Mutations in a nanobody directed at a DRBM domain-containing protein from Pleocyemata

The nanobody covers a surface of the target made of helix, neighbouring strands and loops, where exposed hydrophobic side chains lie among lysines and other polar residues. All structures and binding effects described here come from computation, not measurement, and may be mistaken.

Target sequence: MKAESNFPFQSTEPVKVPNPAKQVPEGAASMHPVMVLHQMKPGLLYNTNQTTRDNKSFFTVTADIDGKEFSGKGTNVKKAKFFLANTAILGLYGVESTFEISA

Starting nanobody sequence: QVQLQESGGGLVQAGGSLRLSCAASGSISSIFRMGWYRQAPGKQRELVAVIQNTVIYYADSVKGRFTISRDNAKNTVYLQMDSLRPEDTAVYYCNAILYSDEYGRYWGQGTQVTVSS

Predicted structure:
Amino acid sequence: MKAESNFPFQSTEPVKVPNPAKQVPEGAASMHPVMVLHQMKPGLLYNTNQTTRDNKSFFTVTADIDGKEFSGKGTNVKKAKFFLANTAILGLYGVESTFEISA
Amino acid sequence: QVQLQESGGGLVQAGGSLRLSCAASGSISSIFRMGWYRQAPGKQRELVAVIQNTVIYYADSVKGRFTISRDNAKNTVYLQMDSLRPEDTAVYYCNAILYSDEYGRYWGQGTQVTVSS
């Protein structure tokens, strides 16, 4: 896209911090959203909390990314992270994920 | 299971406004994200706007003209469409995505929006 290609980006030395790239991976919409998010934000840390109500366990995951708090929830941590990342890549990078989990 | 009921479509002159509504019923506590898509004749369906908690996204083609909002008490999402143009003519579909263990996407039947020049 023209806007992305017009942004000057140059690193004269391989970045000491792995993968500081500003570029969204090609095919990001069909990738697992957690993978996309981690490529954009290597080393991202999640806060995980578990709650039990009505004999059911729910997991809530949160993360602060670029000054914004994102959250997701699900019946396991993997799904909670999926929903967090699905929202984050849309809100931060404009990527609408088409990835399907647990078909 | 979630059911979506759209309303508010119709015929309007260019420069006019319409407000679309999408009321959700059923297993609504499981809704992760709601939004609007549109499909014009001979074109691919495209994302218009989505809302999830505090995150809102708009397609570039509608930024500044369309506003998505939610009334949690009514489980209803709205699309306020201002400064309408003939190229906004399309069938508008409400969409919901659920948190459930099985990823689910639910669609309304669509509502026609026609913008005359």
């Amino acid at each position: 896209m023209k806007a992305e290609s017009n942004f000057p980006f140059q690193s004269t030395e391989p970045v000491k911090v792995p993968n500081p790239a500003k570029q969204v991976p090609e095919g990001a919409a069909s990738m697992h959203p957690v993978m996309v998010l981690h490529q954009m934000k290597p080393g991202l840390l999640y806060n995980t909390n578990q709650t039990t109500r009505d004999n059911k366990s729910f997991f809530t995951v949160t993360a602060d990314i670029d000054g914004k708090e994102f959250s997701g929830k699900g019946t396991n941590v993997k799904k909670a992270k999926f929903f967090l990342a699905n929202t984050a890549i849309l809100g931060l990078y404009g990527v609408e994920s088409t990835f399907e989990i647990s078909a | 299971q979630v059911q979506l009921q759209e309303s508010g479509g119709g015929l309007v002159q260019a420069g006019g406004s319409l407000r679309l509504s999408c009321a959700a019923s059923g297993s609504i506590s499981s809704i992760f994200r709601m939004g609007w898509y549109r499909q014009a004749p001979g074109k691919q369906r495209e994302l218009v706007a989505v809302i999830q908690n505090t995150v809102i996204y708009y397609a570039d083609s509608v930024k500044g003209r369309f506003t998505i909002s939610r009334d949690n008490a009514k489980n209803t999402v709205y699309l306020q469409m201002d400064s309408l143009r003939p190229e906004d003519t399309a069938v508008y579909y409400c969409n919901a995505i659920l948190y459930s263990d099985e990823y689910g996407r639910y669609w309304g039947q669509g509502t026609q929006v026609t913008v005359s020049s």

Numbering is sequential along each chain and follows no antibody scheme. Mutations are always in the nanobody, and target residues are marked as such. Each variant is made from and compared with the working design, the best so far, which is initially the starting sequence.

The first variant combines V55N in CDR2 with Y99F and D101L in CDR3. V55 lies against target F70 and T87, Y99 touches target K73 and F83, and D101 hydrogen-bonds to target T75 and, through backbone, K79. The combination is expected to reduce affinity and is dropped. No reliable binding pose emerges. A polar amide may suit the F70 patch poorly, and leucine cannot make side-chain hydrogen bonds, but these effects cannot be separated.

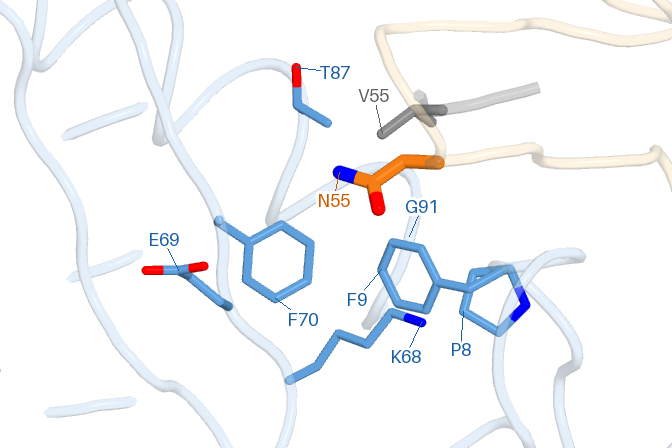
V55N near target F70, T87 and G91, with the old side chain in gray, the new one in orange and target residues in blue. Throughout, dashed lines are the polar contacts of just the one model drawn; some don't hold up in repeat predictions, and the text doesn't count them.

V55N is next paired with Y57I and Y99D. Alongside the V55 and Y99 contacts just described, Y57 in CDR2 rests on target L90 and G94. This set is predicted to be severely damaging, and the model cannot place the nanobody with confidence. Replacing both aromatic rings and a valine probably removes too much nonpolar surface.

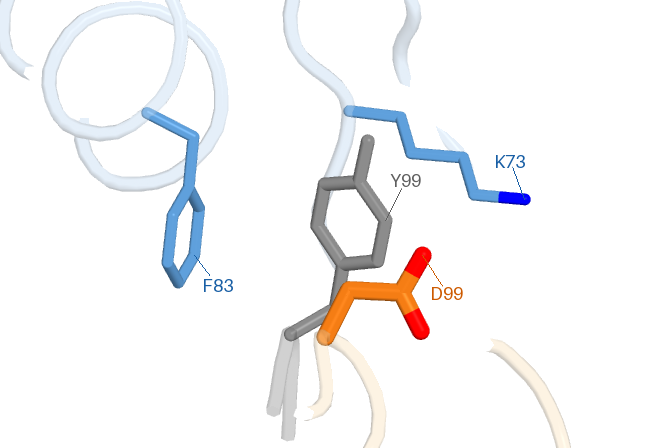
Y99D beside target K73 and F83, with the variant overlaid on the earlier design's pose.

V55G, Y57S and R105G alter the CDR2 residues covering target F70, T87, L90 and G94, and the CDR3 arginine that hydrogen-bonds to the backbone of target S97. A large loss of affinity is expected. The binding mode becomes uncertain, plausibly because such small residues leave the hydrophobic surface uncovered.

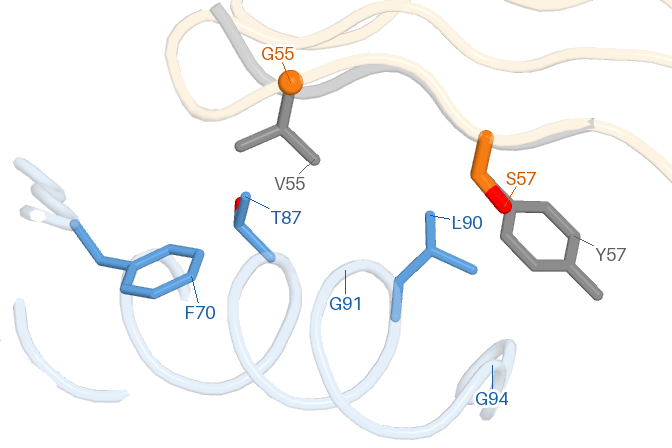
V55G and Y57S near target F70, T87, L90 and G94, overlaid on the earlier design's pose.

Another variant carries V55Y, Y57H and Y99D, at positions that face target F70 and T87, L90 and G94, and K73 and F83, respectively. It is predicted to be highly damaging and yields no dependable pose. Tyrosine may be too bulky for the valine's place, or aspartate a poor substitute for the ring at 99.

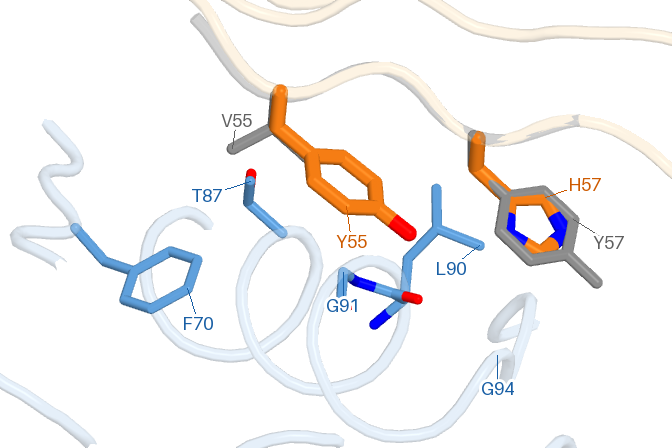
V55Y and Y57H near target F70, T87, L90 and G94, overlaid on the earlier design's pose.

R33F, D101G and Y103P involve CDR1 and CDR3. R33 hydrogen-bonds to target N86, touches L90 and forms a salt bridge with E96. D101 bonds to target T75 and K79, while Y103 lies on target F82 and F83. Together the mutations are expected to reduce affinity sharply. The complex is not modelled reliably, perhaps because polar anchors are lost while glycine and proline change the shape of CDR3.

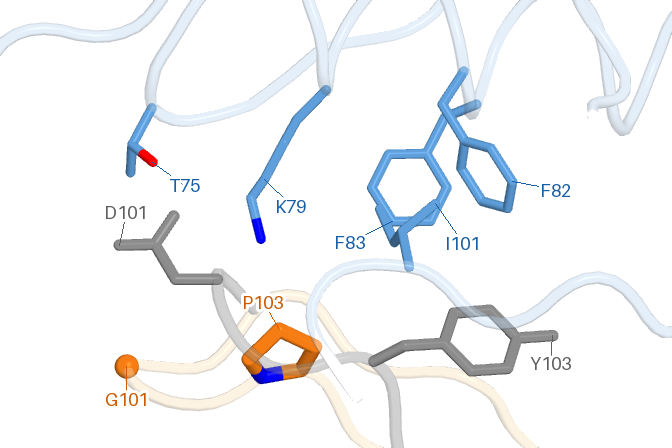
Y103P and D101G near target T75, K79, F82 and F83, overlaid on the earlier design's pose.

F32N, Q52D and E102P place a mutation in each CDR. F32 sits against target F83 and N86, Q52 hydrogen-bonds to target T87, and E102 has no persistent contact. This variant is expected to enhance affinity greatly and becomes the working design. The pose shifts, and N32 hydrogen-bonds to the backbone of target K73 while still touching F83. D52 keeps the bond to target T87 and adds contact with F83, and P102 rests on target K79 and F82. Elsewhere, R33 gains target F83 and T54 reaches target F70 and S71, while Y99 and Y103 leave F83 and D101 loses its bond to target T75. Bonding to the strand and a stiffer CDR3 may both help, though no mutation can be credited alone.

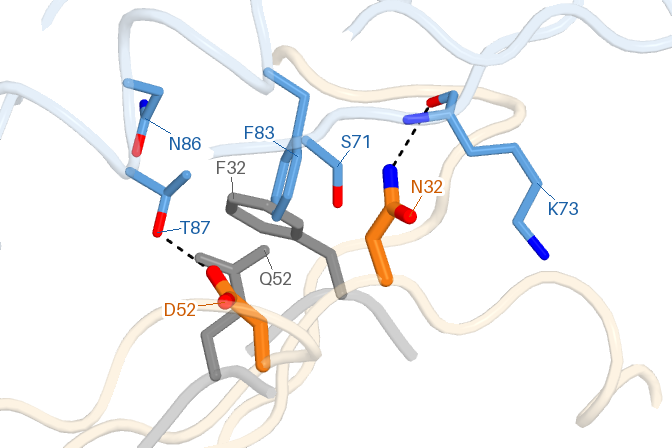
F32N and Q52D among target S71, K73, F83, N86 and T87.

N32S, on its own, shortens the residue that bonds to the target K73 backbone and touches F83. The change is predicted to be very damaging. No trustworthy pose remains, suggesting that serine is too short to bridge the strand and the helix.

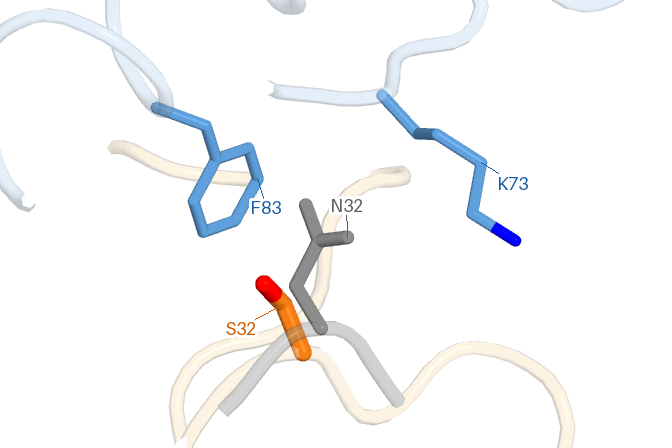
N32S beside target K73 and F83.

Y57L, Y99D and Y103R replace tyrosines that now contact target L90 and G94, K73 to T75, and F82 and I101, respectively. Affinity is expected to fall steeply. In a shifted pose, L57 keeps the old contacts, but D99 only grazes target K73 and F83, and R103 leaves target F82 to lie on I101 and S102. N32 also loses its bond to the target backbone. The charged residues in CDR3 seem the likelier cause, since neither reproduces the packing of the ring it replaces.

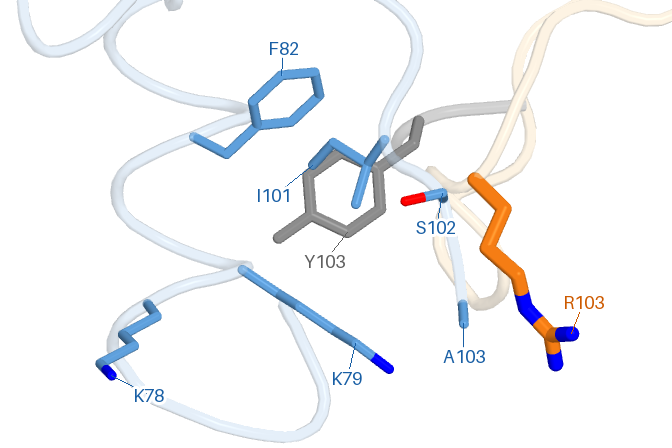
Y103R near target K79, F82, I101 and S102.

Y103R is also combined with N32V and Y57E, changing the residues on target F82 and I101, K73 and F83, and L90 and G94, in that order. The predicted effect is strongly damaging, with no well-defined pose. Valine has no side-chain hydrogen-bond donor for the strand, and the other mutations put charges against nonpolar surface, so any of them could contribute.

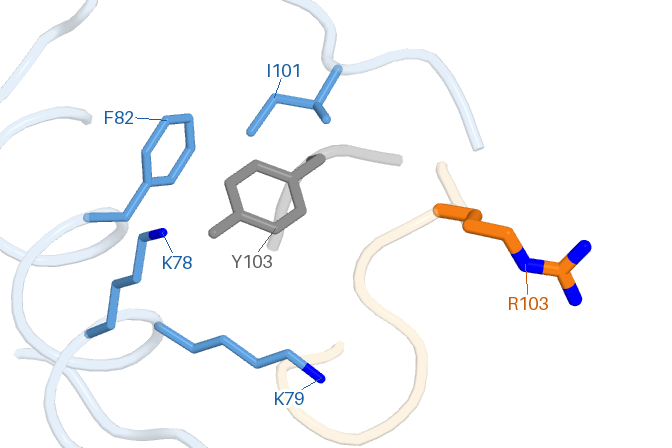
Y103R near target K78, K79, F82 and I101, overlaid on the earlier design's pose.

In the variant with S29Q, Y99S and P102A, the original S29 of CDR1 has no lasting contact, Y99 covers target K73 to T75, and P102 meets target K79 and F82. These mutations are expected to reduce affinity. The pose moves, with S99 just brushing target G74, A102 out of steady contact and D52 parted from target F83 and T87. Q29 gains a backbone hydrogen bond with target R53, and R33 a salt bridge with target E96, but these apparently fail to offset the lost packing.

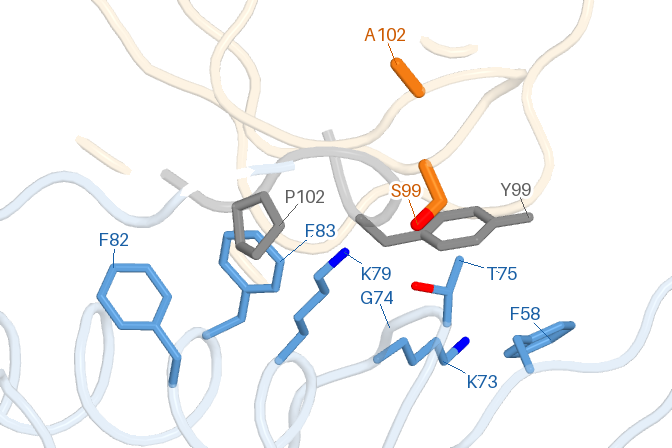
Y99S and P102A near target K73, G74, T75, K79 and F82.

S30Y changes a CDR1 serine that makes no stable contact with the target. It is predicted to be highly advantageous and is carried into the working design. The tyrosine lies against target K73, while V50 loses contact with target L90. As the only mutation, it accounts for the predicted gain, probably because its ring reaches surface that serine cannot.

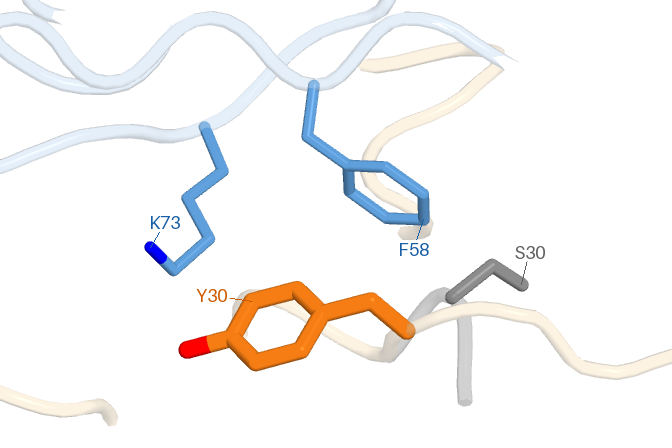
S30Y beside target F58 and K73.

Y30Q, N32D and D52E then alter the ring on target K73, the amide bonded to that lysine's backbone, and the aspartate at target F83 and T87. The variant is expected to reduce affinity markedly, and its placement on the target is unresolved. Even the conservative-looking changes may matter, since N32D adds a charge and D52E lengthens a side chain against the helix.

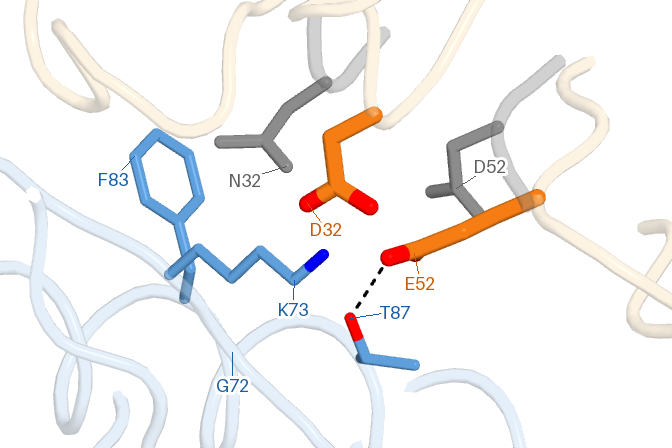
D52E and N32D near target G72, K73, F83 and T87.

N32D is then examined alone, at the same site between target K73 and F83. It too is predicted to be severely damaging, with no credible pose, and could by itself explain the preceding result. Aspartate matches asparagine in size but cannot donate a hydrogen bond to a backbone carbonyl, which is the likely role of the amide.

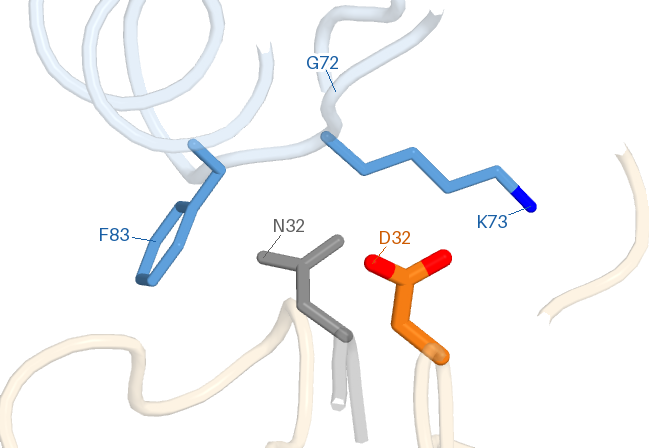
N32D beside target G72, K73 and F83.

N53S, Y57H and R105H change a CDR2 residue in marginal contact with target S71, the ring on target L90 and G94, and the arginine bonded to the target S97 backbone. The set is expected to enhance affinity, and all three mutations join the working design. S53 remains marginal, H57 keeps only target L90, and H105 has no steady partner. Y30 trades its packing on target K73 for a hydrogen bond to target D54, and Y99 leaves target T75. The contacts at the mutated positions do not explain the gain, but Y57H, seen earlier in a rejected set, appears to be tolerated here.

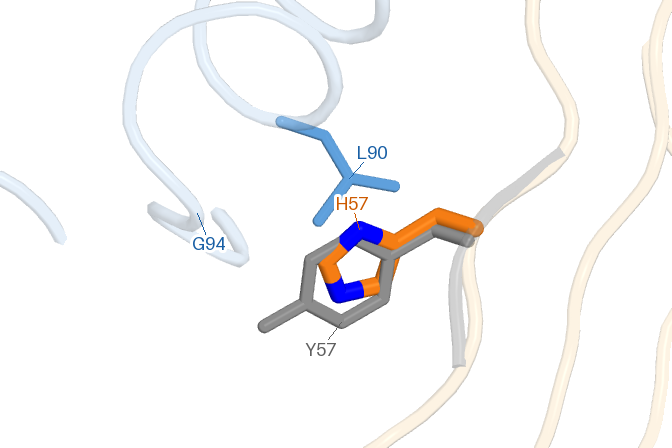
Y57H near target L90 and G94.

N32Y puts an aromatic ring in place of the amide that contacts target K73 and F83. The prediction is a large drop in affinity. The model finds no convincing pose, presumably because tyrosine is too large to fit and bond as asparagine does.

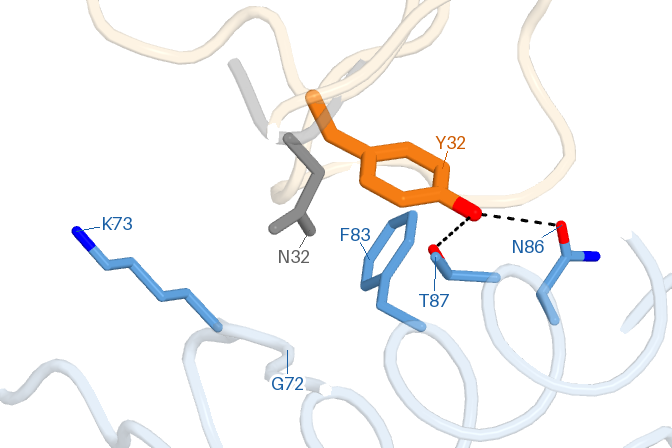
N32Y among target G72, K73, F83, N86 and T87.

R33T replaces the arginine that lies on target F83 and hydrogen-bonds to N86. This mutation is predicted to be very damaging and leaves the docking uncertain. Threonine probably lacks the length to pack on the ring and still reach the polar partner.

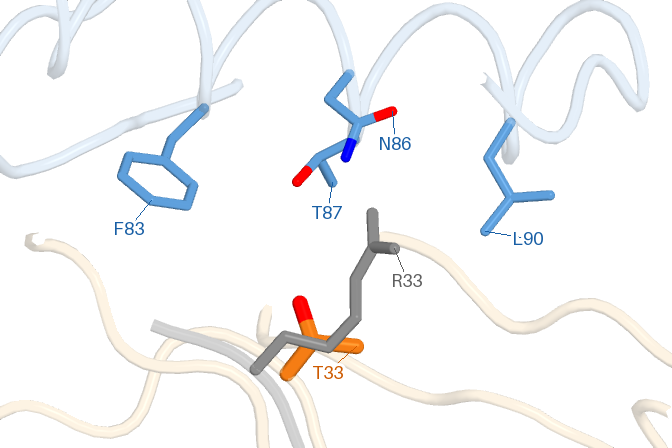
R33T near target F83, N86, T87 and L90.

Y103V changes the CDR3 tyrosine that now rests on target K79, F82 and I101. It is expected to reduce affinity. Valine keeps target F82 and I101 but loses K79. Elsewhere, T54 gains a bond to the target S71 backbone and V55 leaves target G91. A small hydrophobic residue seems to cover this patch less completely than a ring.

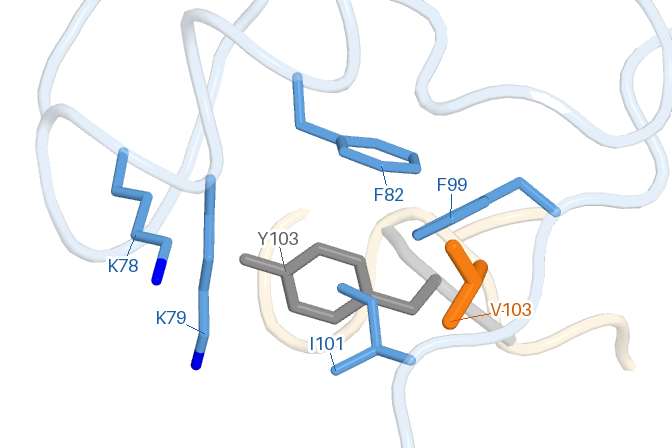
Y103V near target K79, F82 and I101.

Y30S, N32F and H57Y restore the starting residues at those positions. Y30 bonds to target D54 and touches F58, N32 bridges target K73 and F83, and H57 lies on target L90. The reversion is predicted to be strongly damaging. The pose shifts, S30 loses steady contact, and F32 returns to target F83 and N86 without the strand hydrogen bond. Y57 regains target G94, while R33 and D52 leave target F83. Given the single mutations at 30 and 32, the CDR1 changes are the likely cause.

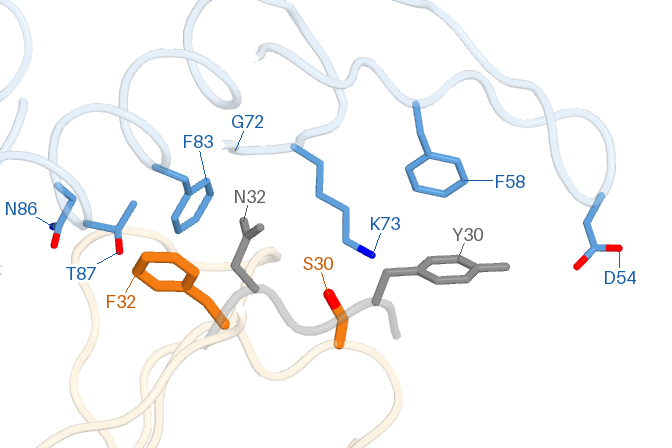
N32F and Y30S near target D54, F58, K73, F83 and N86.

The best design overall carries S30Y, F32N, Q52D, N53S, Y57H, E102P and R105H. Its interface is modelled with confidence, and its predicted affinity is far better than that of the starting nanobody.

Final nanobody sequence: QVQLQESGGGLVQAGGSLRLSCAASGSISYINRMGWYRQAPGKQRELVAVIDSTVIHYADSVKGRFTISRDNAKNTVYLQMDSLRPEDTAVYYCNAILYSDPYGHYWGQGTQVTVSS

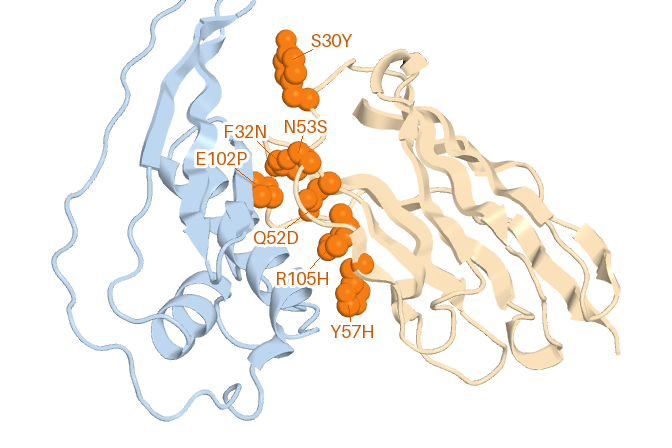
The final complex, with the target in pale blue, the nanobody in pale orange and side chains that differ from the start as orange spheres.

The predictions favor a binder that surrounds target F83 and reaches the adjacent strand. The clearest preferences are in CDR1: a tyrosine at 30 for target D54 and F58, an asparagine at 32 for the target K73 backbone, and a long arginine at 33 for target F83 and N86. In CDR3, tyrosine at 103 is favored over valine on target K79, F82 and I101.

With less certainty, because they were changed only in combination, the predictions favor aspartate at 52 against target T87, valine at 55 on target F70, a ring at 57 on target L90, tyrosine at 99 along target K73 and G74, and proline at 102 on target K79 and F82. Framework Y37 and L47, never varied, cover target E96. The changes to avoid are a shorter, acidic or bulky residue at 32, a short one at 33, and small or charged replacements for the CDR3 tyrosines.